Researcher: A tryptophan flanked by prolines marks this site on a bacterial iron-sulfur cluster carrier protein, and the binder is a nanobody.

Target: MASDNEANLLPTPDQIESALEGVLDPELGVNIVALGLIYGIEVSPEGIVQLRMTMTTPACPLRTYLARQIAMQLSRIGGITGLRIEWVWDPPWTPEKMRPTARQQLGFPA

Starting design: QVQLVESGGGLVQPRGSLRLSCAASGFTISNIWMSWYRQAPGKEREMVSTIMGSSGYANYSDSVKGRFTISRDNAKNTVYLHMNSLKPEDTAVYYCNALRRRRVPWGQGTQVTVSS

Backbone model:
Amino acid sequence: MASDNEANLLPTPDQIESALEGVLDPELGVNIVALGLIYGIEVSPEGIVQLRMTMTTPACPLRTYLARQIAMQLSRIGGITGLRIEWVWDPPWTPEKMRPTARQQLGFPA
Amino acid sequence: QVQLVESGGGLVQPRGSLRLSCAASGFTISNIWMSWYRQAPGKEREMVSTIMGSSGYANYSDSVKGRFTISRDNAKNTVYLHMNSLKPEDTAVYYCNALRRRRVPWGQGTQVTVSS
Repeated sequence: MASDNEANLLPTPDQIESALEGVLDPELGVNIVALGLIYGIEVSPEGIVQLRMTMTTPACPLRTYLARQIAMQLSRIGGITGLRIEWVWDPPWTPEKMRPTARQQLGFPA
Repeated sequence: QVQLVESGGGLVQPRGSLRLSCAASGFTISNIWMSWYRQAPGKEREMVSTIMGSSGYANYSDSVKGRFTISRDNAKNTVYLHMNSLKPEDTAVYYCNALRRRRVPWGQGTQVTVSS
């Protein structure tokens, strides 16, 4: 589906979030969106995705692995020219940030 | 086989104290989130407190903040809930749980009853 204006050539934050559902946390086996790891998504006019996100463990060595998986999933979306990930620790992640789908997958109360 | 066993509940007077224990077996708690939940009659299970084993970072629900303290002893593979200034509203069955890929069945819990 093609668009006739530049605003329609850029991905929306919703399209980016949907693609990020394809990225699993390797320790829990649950996607990073459902875990509540995504704190913010912005797309610049130049097509650079700015992603603010965290991890379930503060000293996790998996940042490079996740960044690679994110880049792979976003590479399927047209109009992206770059990716910048800001790793944020405030507010700290806790299990309370999980969405209902992650809670169901892990056997937790909704 | 993985298991969580809660203990330490009982009947206590208002403003009293209790210490609950959650002993884990079949897995190590040191690098995962461990949580306490409670369920009062007719209510859904609610999170009370959570702790990250490696960092010790802890968080609390608003209803228990300042009164309850979660702690862990990684050598004993056990999590504790130190409950002070207990109120009748704290009456519930208390459960622990572990955030991990392979789910741990809920234990039987431990009953805490605060007399009114």

How do they meet?

Modeller: Every structure and verdict on binding here is computed, not measured. Numbering runs sequentially along each chain, not by an antibody scheme. That tryptophan, the target's W93, lies against binder W33 and L99, while binder Y37, R45 and W106 cover the target's F108–P109 stretch.

Researcher: Tell me whether the swaps M52E/R103S, in CDR2 and CDR3, affect binding.

Modeller: They seem to: predicted binding weakens sharply, with no reliable pose. M52 rests on target T57, and R103 on target L106 and G107. A new charge or a shorter side chain could spoil that packing.

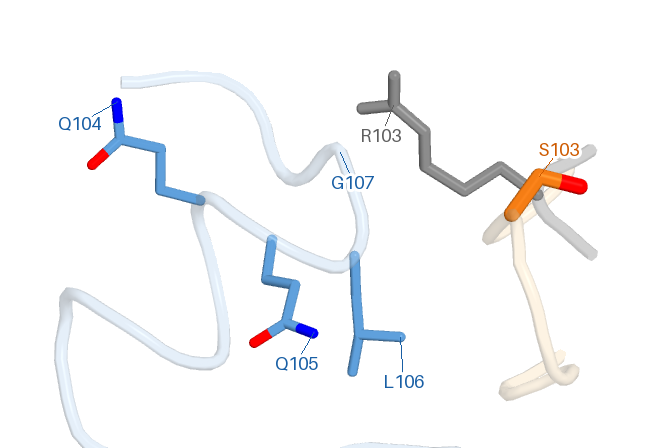
R103S beside target Q105, L106 and G107, with the old side chain gray, the new one orange and target residues blue. Each close-up shows one of several predicted models, with close polar atoms joined by dashes; a bond that most other predictions lack is treated as absent in the text.

Researcher: Is W33S/T50M/R103H, spanning all three CDRs, stronger or weaker than the running best?

Modeller: Much weaker, by prediction, and its placement is uncertain. W33 covers target W93, T94 and P95 and hydrogen-bonds to the target's T56 backbone. Serine probably leaves a hollow, though methionine might also crowd target P95, where T50 sits.

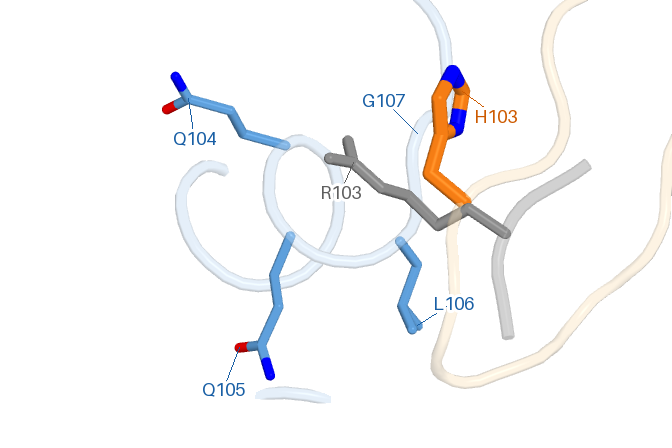
R103H near target Q105, L106 and G107.

Researcher: Does N31S/R103L make a better binder?

Modeller: No, it's predicted to be about the same. In CDR1, serine gives up a faint touch on target T57, while L103 only grazes target Q105 and L106. Neither original side chain seems essential.

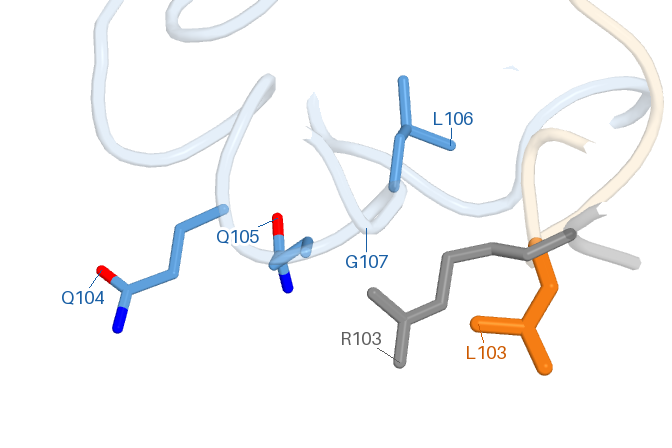
R103L alongside target Q105, L106 and G107.

Researcher: Tell me whether W33I/Y57R/R103P affects binding.

Modeller: It seems to: predicted binding improves, making this the running best. I33 lacks tryptophan's hydrogen bond but packs against target T56 and W93. In CDR2, R57 keeps the contact with target P92 and adds a salt bridge to target D90. P103 still meets target L106 and G107, and may stiffen CDR3. No single swap can take the credit.

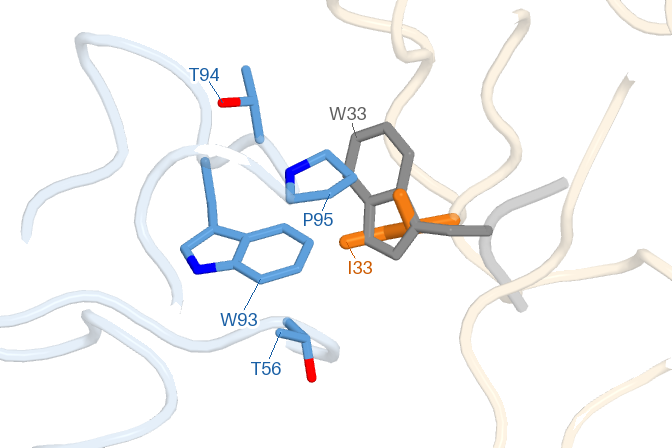
W33I among target T56, W93, T94 and P95.

Researcher: Which describes S35V/N97S/R101K better, stronger or weaker?

Modeller: Far weaker, in the model. V35, in CDR1, leans more on target F108. In CDR3, however, S97 and K101 keep their packing but lose hydrogen bonds to the target backbone at G107 and P26, respectively. R57's salt bridge goes too. Those polar links may fix the binder's position.

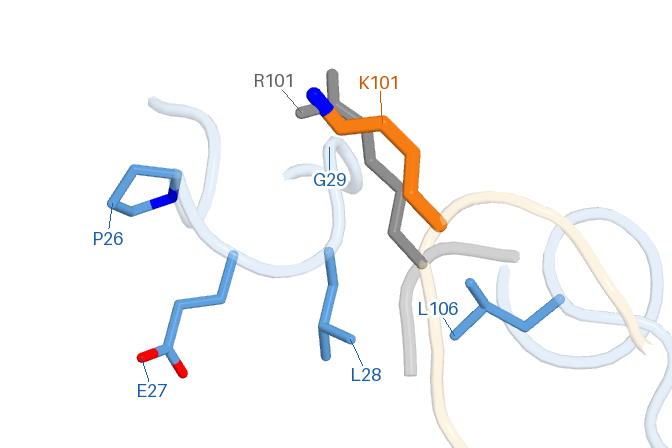
R101K by target P26, E27 and L28.

Researcher: Does S35D/R101K/P103H improve the binder?

Modeller: No, it's predicted to be much worse, with no dependable pose. S35 lies just at the edge of target P95 and F108, where aspartate could bury a charge. The arginine reaching target P26 and the proline against target L106 are also gone.

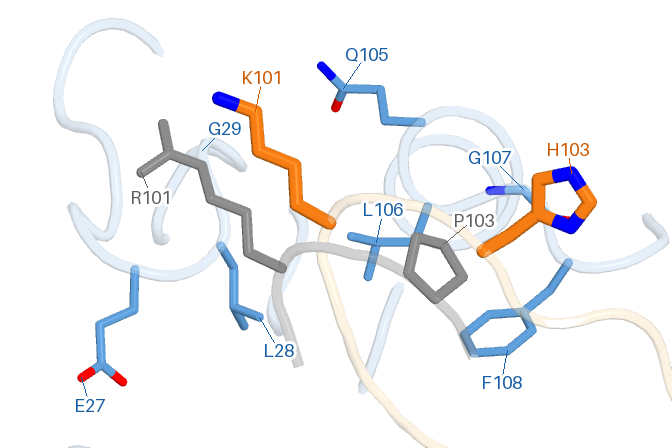
R101K/P103H with target L28, L106 and G107.

Researcher: Tell me whether N97G/L99M/R100S, all in CDR3, affects binding.

Modeller: It seems to: computed binding drops steeply, and the complex is unresolved. R100 has little contact, but L99 nestles among target L28, T56, W93 and F108. Methionine may fit there less snugly, and glycine lacks the amide N97 offers target G107.

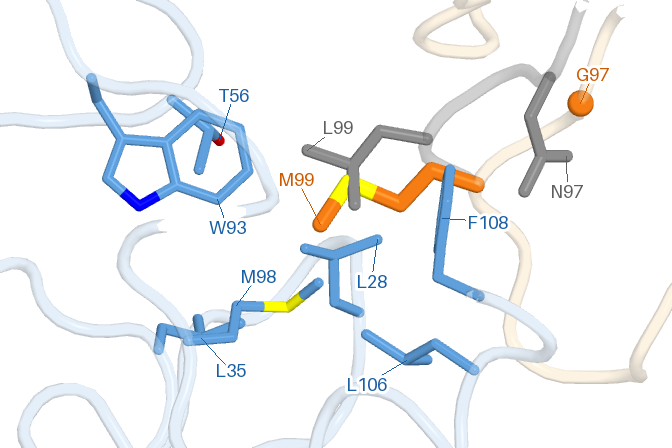
L99M/N97G amid target L28, W93 and F108.

Researcher: Is N31Y/R57S/P103T stronger or weaker?

Modeller: Much weaker, as predicted, without a trustworthy pose. Serine is too short for R57's bridge to target D90, threonine replaces the proline by target L106, and tyrosine adds bulk near target T57. Which matters most is unclear.

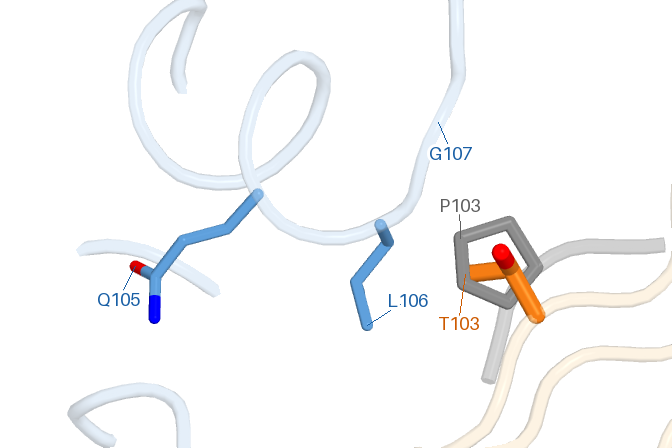
P103T next to target Q105, L106 and G107.

Researcher: Does I33M/R57P make a better binder?

Modeller: Yes, by prediction, and it becomes the running best. M33 trades target T56 for P95 and F108 while keeping W93, and binder M52 picks up T56. A long, flexible side chain plausibly suits those rings. P57 makes no lasting contact, so the salt bridge appears dispensable, though proline's own contribution isn't isolated.

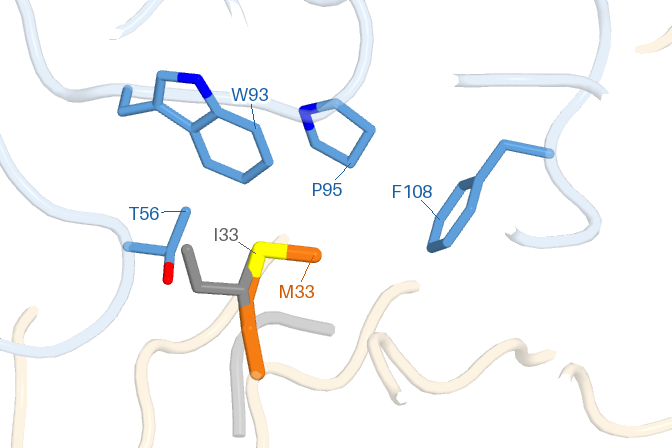
I33M among target T56, W93, P95 and F108.

Researcher: Tell me whether L99P/P103D affects binding.

Modeller: It seems to: predicted binding falls heavily, and no clear pose emerges. Proline may distort CDR3 and underfill the space between target L28 and W93, while aspartate brings charge to the target's nonpolar L106.

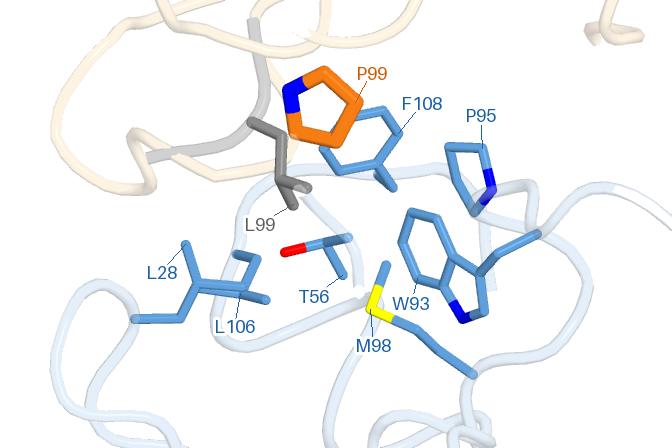
L99P laid onto the earlier design's pose, with target L28, W93 and F108.

Researcher: Is S35I/N59D/L99G a stronger binder or a weaker one?

Modeller: A far weaker one, in the model, with its position in doubt. Glycine removes L99's whole side chain from the hydrophobic pocket, a likely cause. Isoleucine also adds bulk near target F108, and CDR2's D59 adds charge near target P92 and T94.

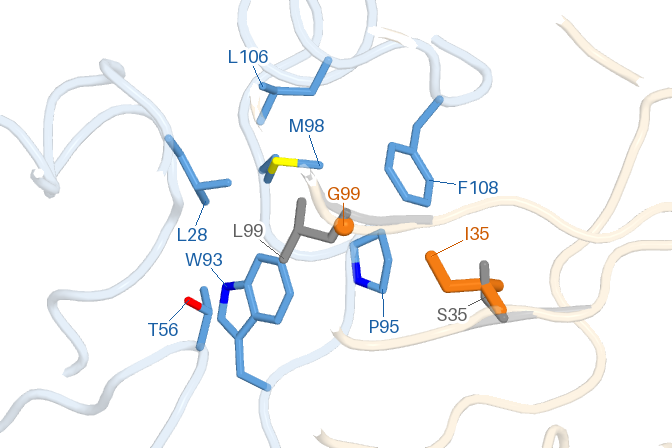
L99G/S35I laid onto the earlier design's pose, with target W93, P95 and F108.

Researcher: Does S54T/R101H improve things?

Modeller: No, the prediction is much worse. In CDR2, T54 loses a slight contact with target T57. H101 merely brushes target E27 and L28, without the hydrogen bond to P26, perhaps for lack of reach. Binder M33 and N97 also lose their links to target F108 and G107, respectively.

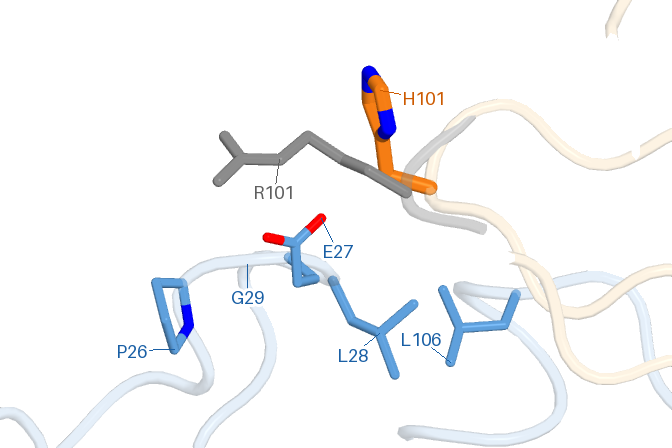
R101H by target P26, E27 and L28.

Researcher: Tell me whether N59S/L99Q affects binding.

Modeller: It seems to: modelled binding weakens greatly, leaving no settled pose. N59 only skims target P92 and T94, so suspicion falls on glutamine, which would put a polar amide between target W93 and F108.

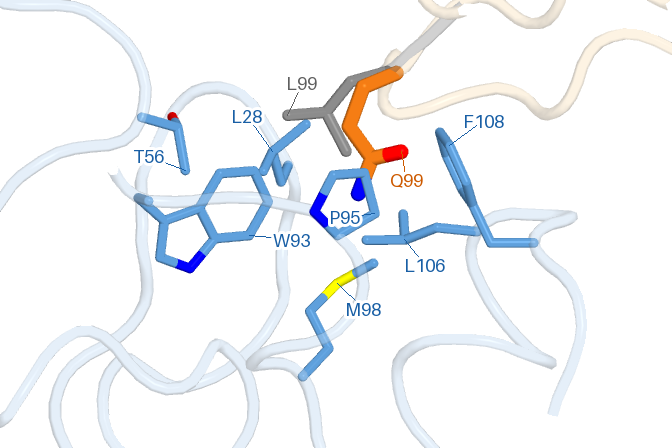
L99Q laid onto the earlier design's pose, with target L28, W93 and F108.

Researcher: Which is S35R/N97E, stronger or weaker?

Modeller: Much weaker, by prediction, with no convincing placement. Both swaps put larger, charged side chains beside target F108, and glutamate can't donate a hydrogen bond to the target's G107 backbone as asparagine can.

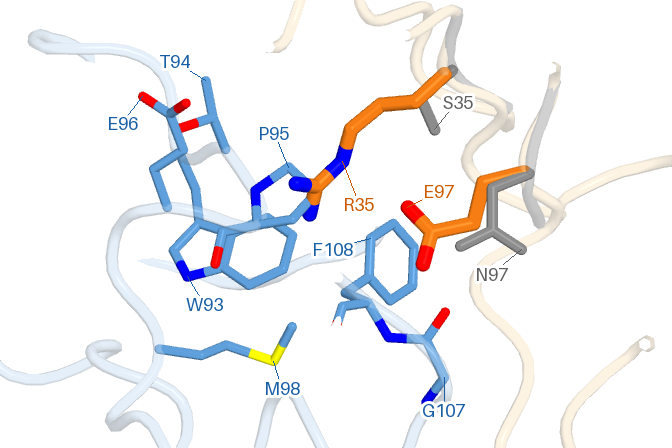
S35R/N97E near target P95, G107 and F108.

Researcher: Does M52Q/R101T make a better binder?

Modeller: No, a worse one, as computed. Q52 turns packing on target T56 into a hydrogen bond with its backbone, and binder R102 gains contacts with target G29 and Q105. That apparently fails to offset T101 losing target P26 and most of its hold on L28, and M33 leaving target F108.

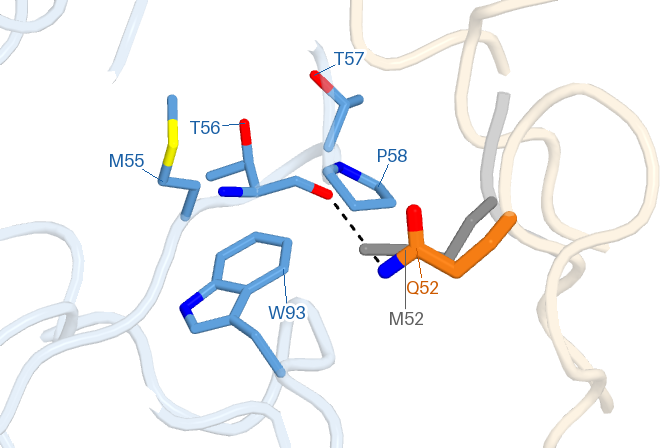
M52Q beside target M55, T56 and T57.

Researcher: Tell me whether L99Y/R101I affects binding.

Modeller: It seems to: predicted binding weakens markedly, and the binder docks differently. Y99 leaves the pocket for target P91, and I101 moves from target P26 and L28 to Q50, L51, R84 and E86. Tyrosine may be too large for leucine's place.

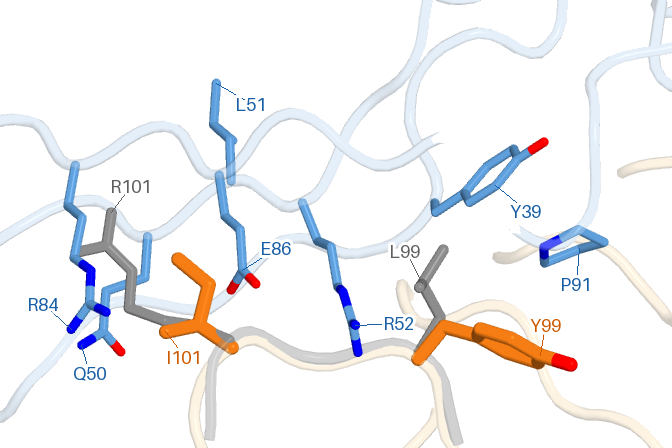
R101I/L99Y with the two binders overlaid, near target Q50, R84, E86 and P91.

Researcher: Which design comes out best overall?

Modeller: The one carrying W33M/Y57P/R103P relative to the start. It has a confidently modelled interface and is predicted to bind far better than the starting design.

Final design: QVQLVESGGGLVQPRGSLRLSCAASGFTISNIMMSWYRQAPGKEREMVSTIMGSSGPANYSDSVKGRFTISRDNAKNTVYLHMNSLKPEDTAVYYCNALRRRPVPWGQGTQVTVSS

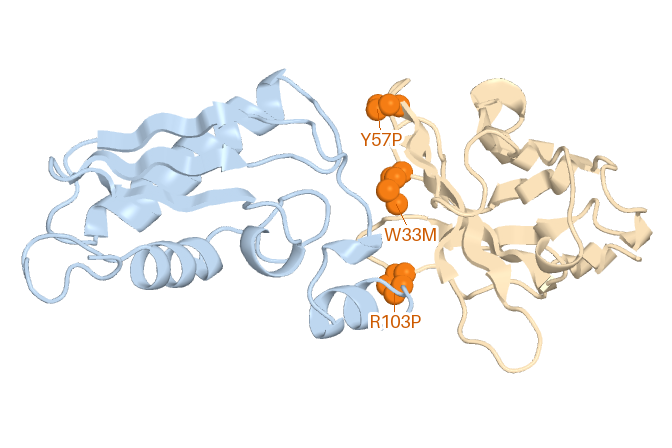
The final complex, with the target pale blue, the binder pale orange and side chains that differ from the start as orange spheres.

Researcher: So what does this target want from a binder?

Modeller: The predictions favor a nonpolar core around the target's W93 and F108, supplied by methionine at binder position 33 and leucine at 99. Binder N97 and R101 add hydrogen bonds to the target backbone at G107 and P26. Binder M52 covers target T56 and P103 covers target L106, while position 57 needs no direct contact. The framework's Y37, R45 and W106 pack around target P109, and M47 against target T94 and E96, though none is tested by a swap.

The predictions argue against replacing binder N97, L99 or R101, even with similar residues, and against bulk or charge at 35. Every such variant fares worse, but each carries other swaps, so the blame on any one position remains an inference.